Editing a minibinder against a phage metallopeptidase domain

A phenylalanine at the end of a helix, just where the chain turns into a loop, marks this site on a phage metallopeptidase domain-containing protein. Prolines and tyrosines lie on the surrounding loops. Every structure and binding effect below comes from evaluating computer-built interfaces, with nothing measured.

Target: MSRKNKLPPDTIGRFEALGIKWFLTQPYPYMVCCIDPQDDEQLAKMDQALDKWRDVGKPCQTGRATAYFTDDAYVAIVQIKRCKHWRAVIAHEITHIKNFIADDFGITWDKTNDEPEAYLVGALFTQIERAYEGLGYGKKS

Starting minibinder, 76 residues: GVEEVLEEVLKKIEAIKGANAGEIMEAVFEIVALIDALSKEDRKELAEKLEKEEPKYKDSQRAENYIDALVIYYSQ

The predicted pose of the binder on its target:
Amino acid sequence: MSRKNKLPPDTIGRFEALGIKWFLTQPYPYMVCCIDPQDDEQLAKMDQALDKWRDVGKPCQTGRATAYFTDDAYVAIVQIKRCKHWRAVIAHEITHIKNFIADDFGITWDKTNDEPEAYLVGALFTQIERAYEGLGYGKKS
Amino acid sequence: GVEEVLEEVLKKIEAIKGANAGEIMEAVFEIVALIDALSKEDRKELAEKLEKEEPKYKDSQRAENYIDALVIYYSQ
Repeated sequence: MSRKNKLPPDTIGRFEALGIKWFLTQPYPYMVCCIDPQDDEQLAKMDQALDKWRDVGKPCQTGRATAYFTDDAYVAIVQIKRCKHWRAVIAHEITHIKNFIADDFGITWDKTNDEPEAYLVGALFTQIERAYEGLGYGKKS
Repeated sequence: GVEEVLEEVLKKIEAIKGANAGEIMEAVFEIVALIDALSKEDRKELAEKLEKEEPKYKDSQRAENYIDALVIYYSQ
């Protein structure tokens, strides 16, 4: 029997124990985690936190947002490569994430009454930007 | 107390089942405001009670998913 330290059984506990940057969105709470896909240490942490997470999508080019489901959570996995225009990549990925949220909560975005969508996009941008700043993005800014 | 907030939260969750995007956002903001007014300990107690109520909402993916998210968020 292995004597290795065990990770917590739940998704949030594993993210916290491994130091994975994550947040719960508002007003529609949805788990979002943010990683640098070029950082092997972060990729190894993700392998410990989420079983077979690498199976859910296309290779990351500059950025990617992927919906992933566990027994106890559903998570948007955000991967953004370090680059000059990383904030613009956030904006691109938000288009996918807001639609993941809409799918899960049965929301239809309405172009003629778009304040709910606009609010969510702004909140997502703020939280994702803070997560990537916490990973050292934009250090010289 | 916690029981009064739980009752109101579940009432608003029932209301979101057939609501449009704006109505859902309004209800969700009201739910968060009610829960955020509780102490940290009372929020954890609320999350436990919400988890026990969740099976009653399996008829609506929207409601069930939202309760799941609340439980995750306030079990911290």

Each mutant is compared with the parent sequence, the best design up to that point. Edited residues always belong to the binder, and the partners they touch belong to the target.

Mutant 1. Gln61Ala and Tyr73Glu alter the fourth helix of the starting design, which has no reliable placement and so no known contacts. The pair is predicted to be deleterious. The mutant cannot be placed either, leaving the reason open.

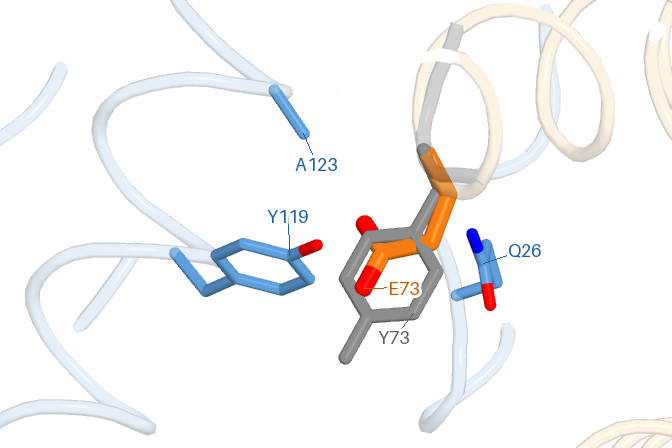
Tyr73Glu near target Gln26, Tyr119 and Ala123, with the old binder laid onto the new pose (old side chain gray, new orange, target blue). Each close-up shows one of several predicted models, with close polar atoms joined by dashes; only those that persist from model to model count as bonds in the text.

Mutant 2. Phe29Trp enlarges a ring on the second helix, and Ile72Val trims a side chain on the fourth; neither old residue has known partners. The predicted effect is positive, and this becomes the parent sequence. A pose emerges with Trp29 against target Gln26, Pro27 and Tyr119, and Val72 against target Asp72. A broad ring plausibly suits the proline and tyrosine, though either edit could be responsible.

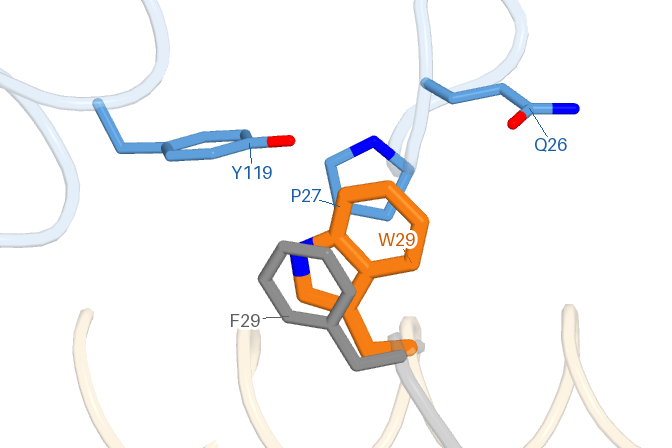
Phe29Trp beside target Gln26, Pro27 and Tyr119.

Mutant 3. Arg62Tyr and Tyr66Ile replace two fourth-helix residues that lean on target Phe105. Arg62 also hydrogen-bonds to the backbone of Phe105 and Gly106, while Tyr66 touches Pro29. The mutant is predicted to bind worse. Its placement is uncertain, perhaps because tyrosine cannot reproduce arginine's bonds and isoleucine offers no flat face.

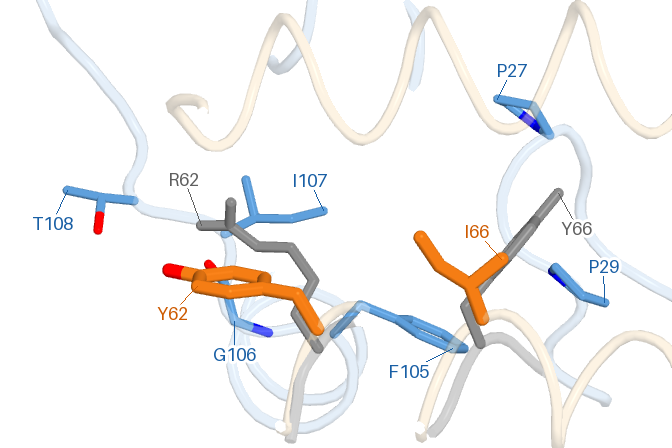
Arg62Tyr and Tyr66Ile laid onto the earlier pose, near target Pro29, Phe105 and Gly106.

Mutant 4. Met25Lys charges a second-helix position resting on target Pro116 and Tyr119, while Arg62Gln shortens the backbone-bonding arginine. The modelled interaction gets weaker. No dependable pose remains; burying a charge among rings may be costly, and glutamine may lack the necessary reach.

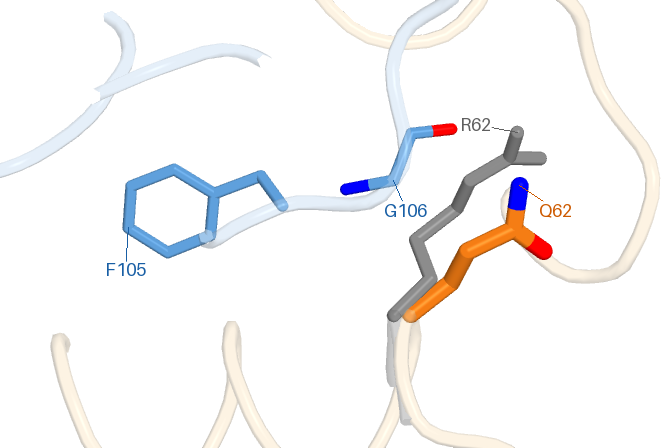
Arg62Gln laid onto the earlier pose, beside target Phe105 and Gly106.

Mutant 5. Asn65Tyr and Asp68Gln edit the fourth helix, where Asn65 bonds to the backbone of target Asp104 and touches Phe105, and Asp68 grazes Tyr74. Together they are predicted to be harmful. The binder no longer settles in place, possibly because a bulky ring cannot replace a short amide so near the target's backbone.

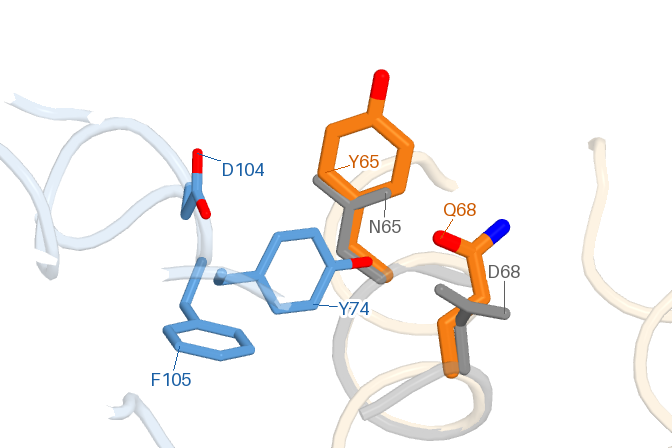
Asn65Tyr and Asp68Gln laid onto the earlier pose, near target Tyr74, Asp104 and Phe105.

Mutant 6. Trp29Phe shrinks the ring lying on target Gln26, Pro27 and Tyr119, and Gln76Thr shortens the final residue, which touches Asp10 and Ile12. The predicted effect is negative. Without a trustworthy pose, the cause is unclear, although threonine may reach its partners less easily.

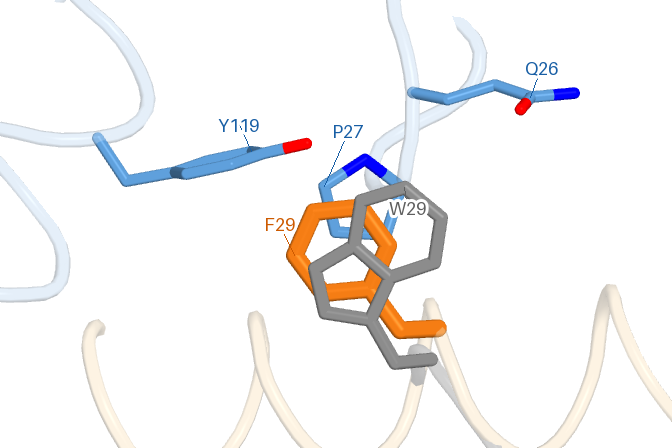
Trp29Phe laid onto the earlier pose, beside target Gln26, Pro27 and Tyr119.

Mutant 7. Arg62Ser removes the long side chain reaching target Phe105 and Gly106. Ala69Gln enlarges a fourth-helix residue nestled among Pro29, Tyr74 and Phe105. This mutant is predicted to bind far worse. It has no clear pose; serine probably falls short of the backbone, while glutamine may crowd a space suited to a methyl group.

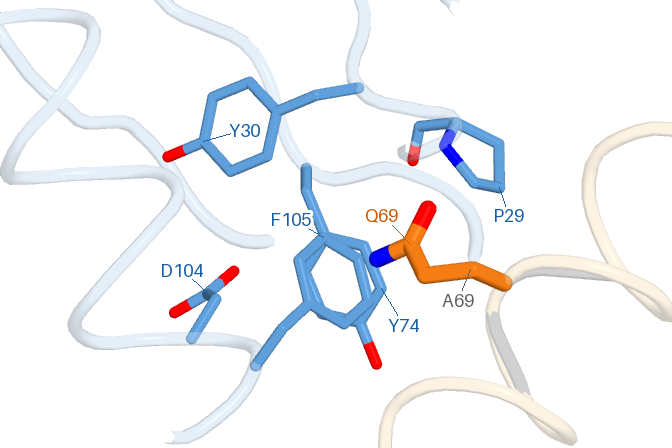
Ala69Gln laid onto the earlier pose, among target Pro29, Tyr74 and Phe105.

Mutant 8. Met25Leu and Tyr66Phe are conservative edits to residues touching target Pro116 and Tyr119, and Pro29 and Phe105, respectively. They are predicted to be deleterious. The placement becomes unreliable, suggesting that hydrophobicity alone is insufficient: methionine's flexible shape or tyrosine's hydroxyl may matter.

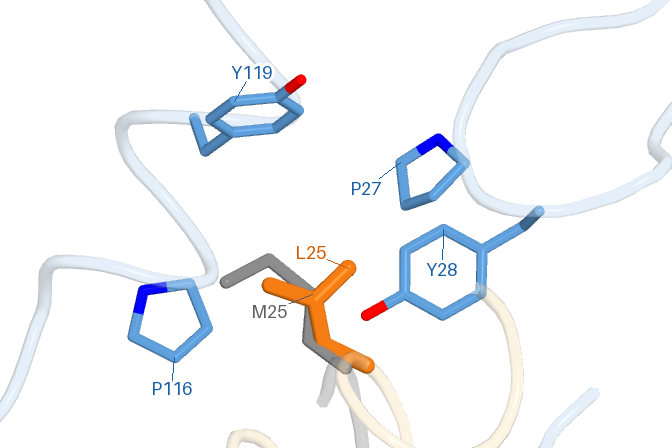
Met25Leu near target Pro27, Tyr28, Pro116 and Tyr119.

Mutant 9. Trp29Val removes the ring over target Pro27 and Tyr119, while Gln76Tyr adds one beside Asp10 and Ile12. The modelled interaction weakens. No firm pose is found. Valine presumably covers less of the target, and tyrosine may fit poorly at the binder's tip.

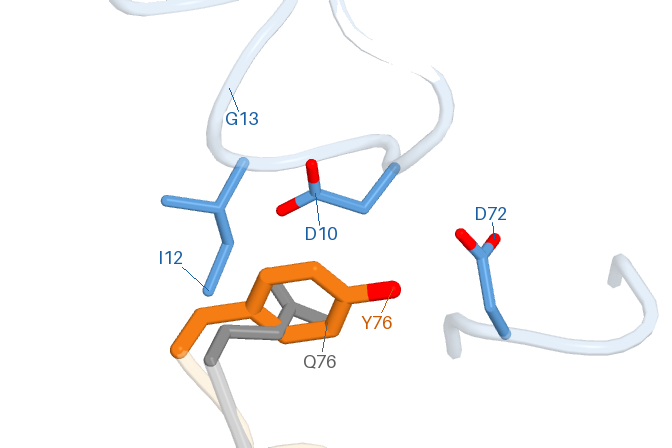
Gln76Tyr laid onto the earlier pose, near target Asp10, Ile12, Gly13 and Asp72.

Mutant 10. Arg62Glu reverses the charge facing the target's Phe105 and Gly106 backbone, and Ala69Leu adds bulk against Pro29, Tyr74 and Phe105. The pair is predicted to be very harmful. The pose is again uncertain. Glutamate cannot donate hydrogen bonds to backbone carbonyls, and leucine is probably too large.

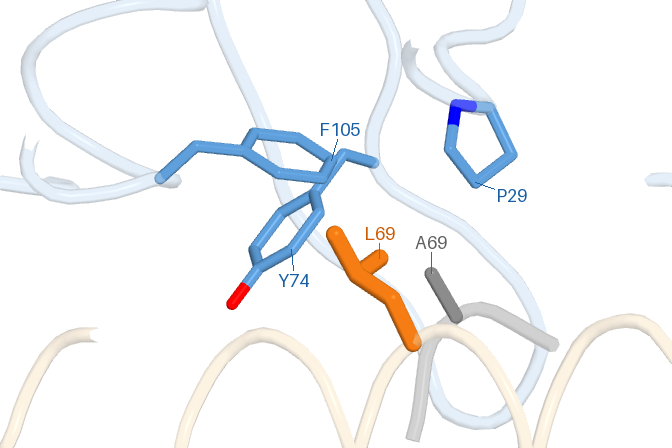
Ala69Leu among target Pro29, Tyr74 and Phe105.

Mutant 11. Trp29Phe, at the contact with target Gln26, Pro27 and Tyr119, is now paired with Gln61Lys, where glutamine only brushes Asp103 and Asp104. The result is predicted to be highly beneficial and becomes the parent sequence. Phe29 rests on Pro27, and Lys61 has no lasting partner. Binder Ile24 gains target Ile107, binder Glu51 forms a salt bridge with target Lys6, and binder Asp68 approaches the like-charged target Asp72. Lysine may favor the nearby acidic patch from a distance. Mutant 6 shares Trp29Phe, so the contrast lies in adding Lys61, keeping Gln76, or both.

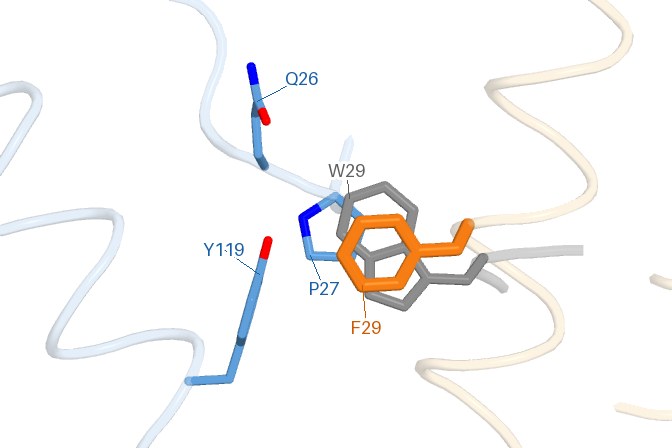
Trp29Phe beside target Gln26, Pro27 and Tyr119.

Mutant 12. Leu70Val shortens a fourth-helix residue touching target Pro29, and Val71Gln replaces one that skims Lys6. The predicted effect is strongly negative. Neither new residue holds a contact, and the binder shifts. Its Ile24 meets target Tyr28 in place of Val28, and its Asp68 loses a hydrogen bond to target Tyr74. Valine may be too short to brace against Pro29.

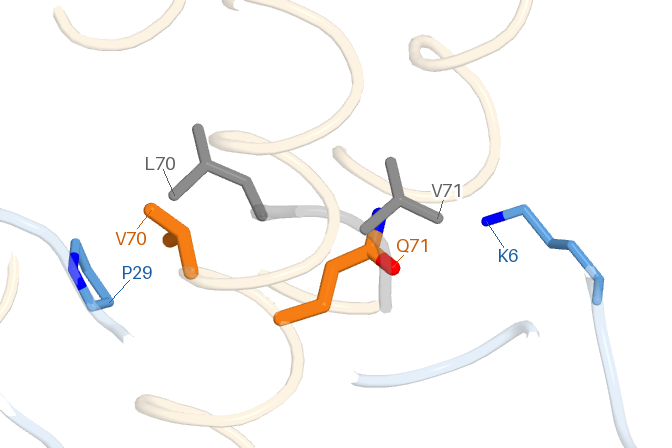
Leu70Val and Val71Gln near target Lys6 and Pro29.

Mutant 13. Val28Ala trims a second-helix residue against target Pro27 and Tyr28, while Asp36Glu lengthens one with no steady partner. The modelled interaction gets much stronger, and both edits enter the parent sequence. Ala28 keeps the same neighbors, and Glu36 just reaches target Leu24. Binder Arg62 now lies against Gly106 but gives up its bond to the Phe105 backbone, and binder Glu51 lets go of Lys6. Alanine may let the helix sit closer, though these contacts do not explain so large a gain.

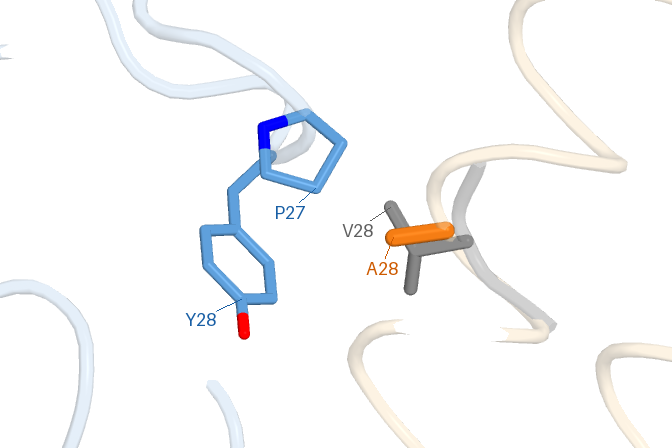
Val28Ala against target Pro27 and Tyr28.

Mutant 14. Phe29Met replaces the ring now touching target Pro27 and Tyr119, and Tyr66Trp enlarges the one on Pro29 and Phe105. The mutant is predicted to bind much worse. Both keep their partners, and Trp66 adds Tyr28 and a bond to the Phe105 backbone. However, binder Met25 loses target Tyr28 and binder Val72 loses target Leu7. The larger ring may disturb neighboring packing, or methionine may substitute poorly for a flat face.

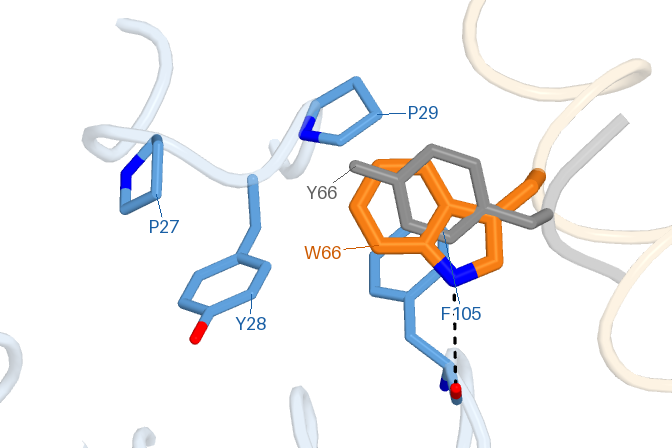
Tyr66Trp among target Pro27, Tyr28, Pro29 and Phe105.

Mutant 15. Arg62Tyr replaces the residue bonded to the target's Gly106 backbone, and Ala69Tyr replaces the methyl among Pro29, Tyr74 and Phe105. These edits are predicted to be strongly deleterious. Tyr62 touches Asp104, Phe105 and Gly106 without that bond, while Tyr69 adds Tyr30 and a hydrogen bond to Asp104. The extra contacts probably fail to offset crowding or the missing arginine.

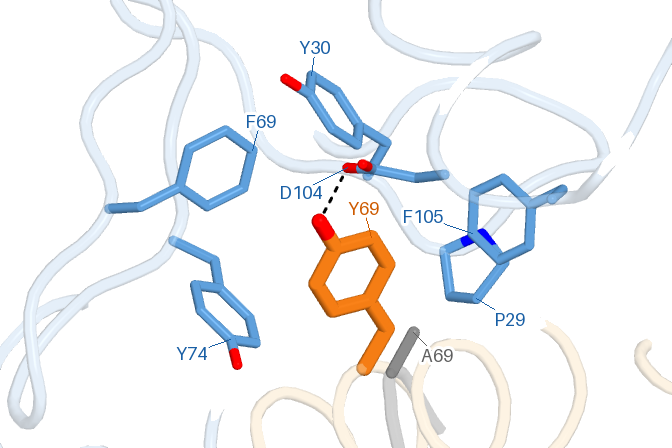
Ala69Tyr near target Pro29, Tyr30, Tyr74, Asp104 and Phe105.

Mutant 16. Met25Ser shrinks a residue spanning target Pro27, Tyr28, Pro116 and Tyr119, and Tyr66Met removes the ring on Pro29 and Phe105. The predicted effect is sharply negative. The binder adopts a different pose, with Ser25 grazing Pro29 and Met66 on Leu24, suggesting that one or both old residues anchor its orientation.

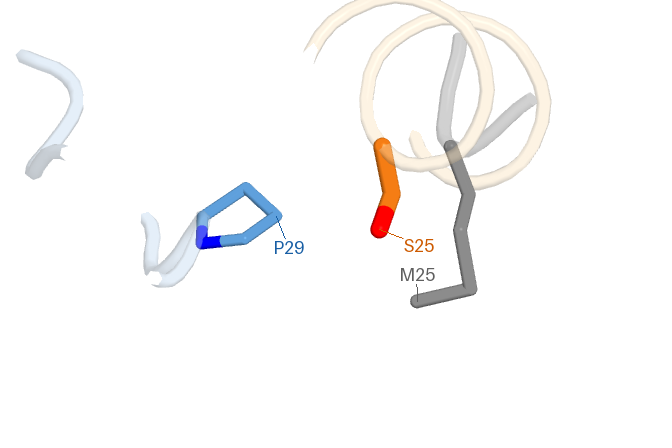
Met25Ser near target Pro29, with the old binder laid onto the new pose.

Mutant 17. Glu51Ser removes a third-helix salt bridge to target Arg3, while Tyr73Glu replaces a ring lying on Ile12, Trp22, Leu24 and Met31. The modelled interaction gets far weaker. Ser51 finds no partner and Glu73 scarcely reaches Leu24. As the pose shifts, binder Val72 leaves target Tyr74 and binder Gln76 loses its bond to the Thr11 backbone. A carboxylate likely suits this greasy patch poorly, and the lost charge pair may add to the cost.

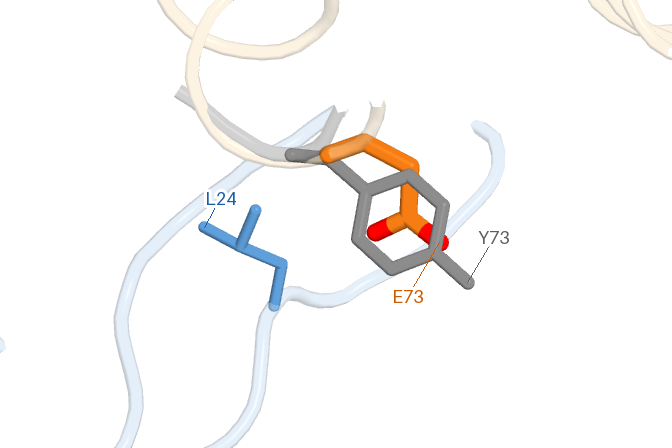
Tyr73Glu near target Leu24, with the old binder laid onto the new pose.

Mutant 18. Phe29Leu removes the ring on target Pro27 and Tyr119, and Ala69Tyr enlarges the residue among Pro29, Tyr74 and Phe105. The combination is predicted to be severely harmful. No convincing pose remains. Crowding at position 69 would fit every replacement tried there, although each comes with another edit.

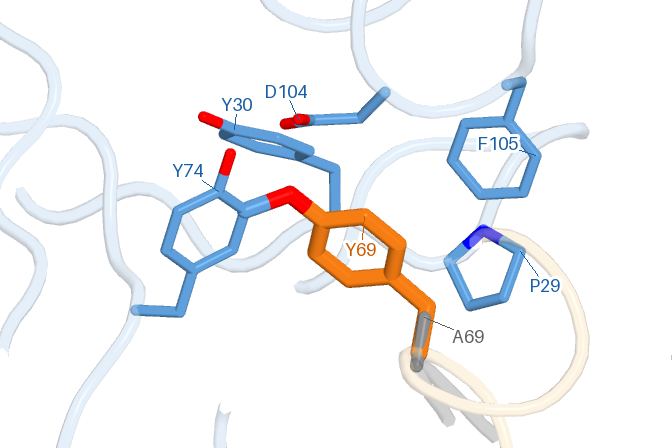
Ala69Tyr near target Pro29, Tyr30, Tyr74, Asp104 and Phe105.

The best design is mutant 13, carrying Val28Ala, Asp36Glu, Gln61Lys and Ile72Val. It is predicted to bind far better than the start, with a confidently modelled interface.

Final sequence: GVEEVLEEVLKKIEAIKGANAGEIMEAAFEIVALIEALSKEDRKELAEKLEKEEPKYKDSKRAENYIDALVVYYSQ

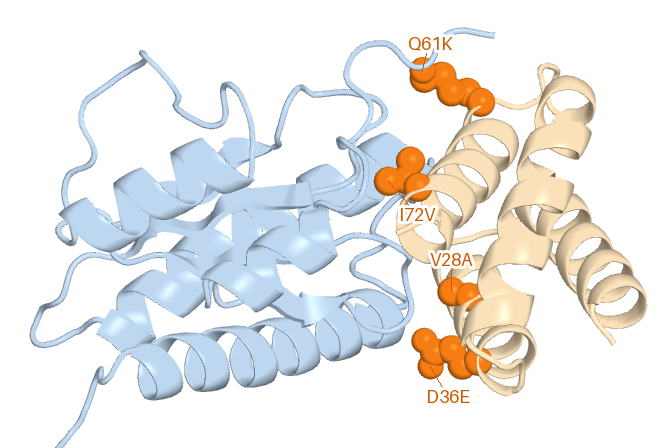
The final complex, with the target pale blue, the binder pale orange and side chains differing from the start as orange spheres.

The predictions favor two helices fitted closely around the target's Pro27, Tyr28 and Pro29 loop, though paired edits make each individual preference an inference. On the second helix, they favor flexible Met25 reaching toward target Pro116 and Tyr119, small Ala28, and an aromatic ring at position 29. On the fourth, they favor Tyr66 and tiny Ala69 against target Phe105, Leu70 on Pro29, Val72 on Leu7 and Tyr74, and Tyr73 over the hydrophobic patch around Trp22.

Polar residues complete the modelled fit. Binder Arg62, Asn65 and Gln76 hydrogen-bond to the target's backbone. Binder Glu51, Glu54 and Asp68 pair with target Arg3, and Asp68 also with Lys6. Lys61 and Glu36 accompany large predicted gains without a clear contact to explain them.

The predictions argue against enlarging position 69, putting charges at 25 or 73, shortening Leu70, and replacing Arg62 or Tyr66. They favor side chains that fit the available space, even over larger ones that touch more of the target.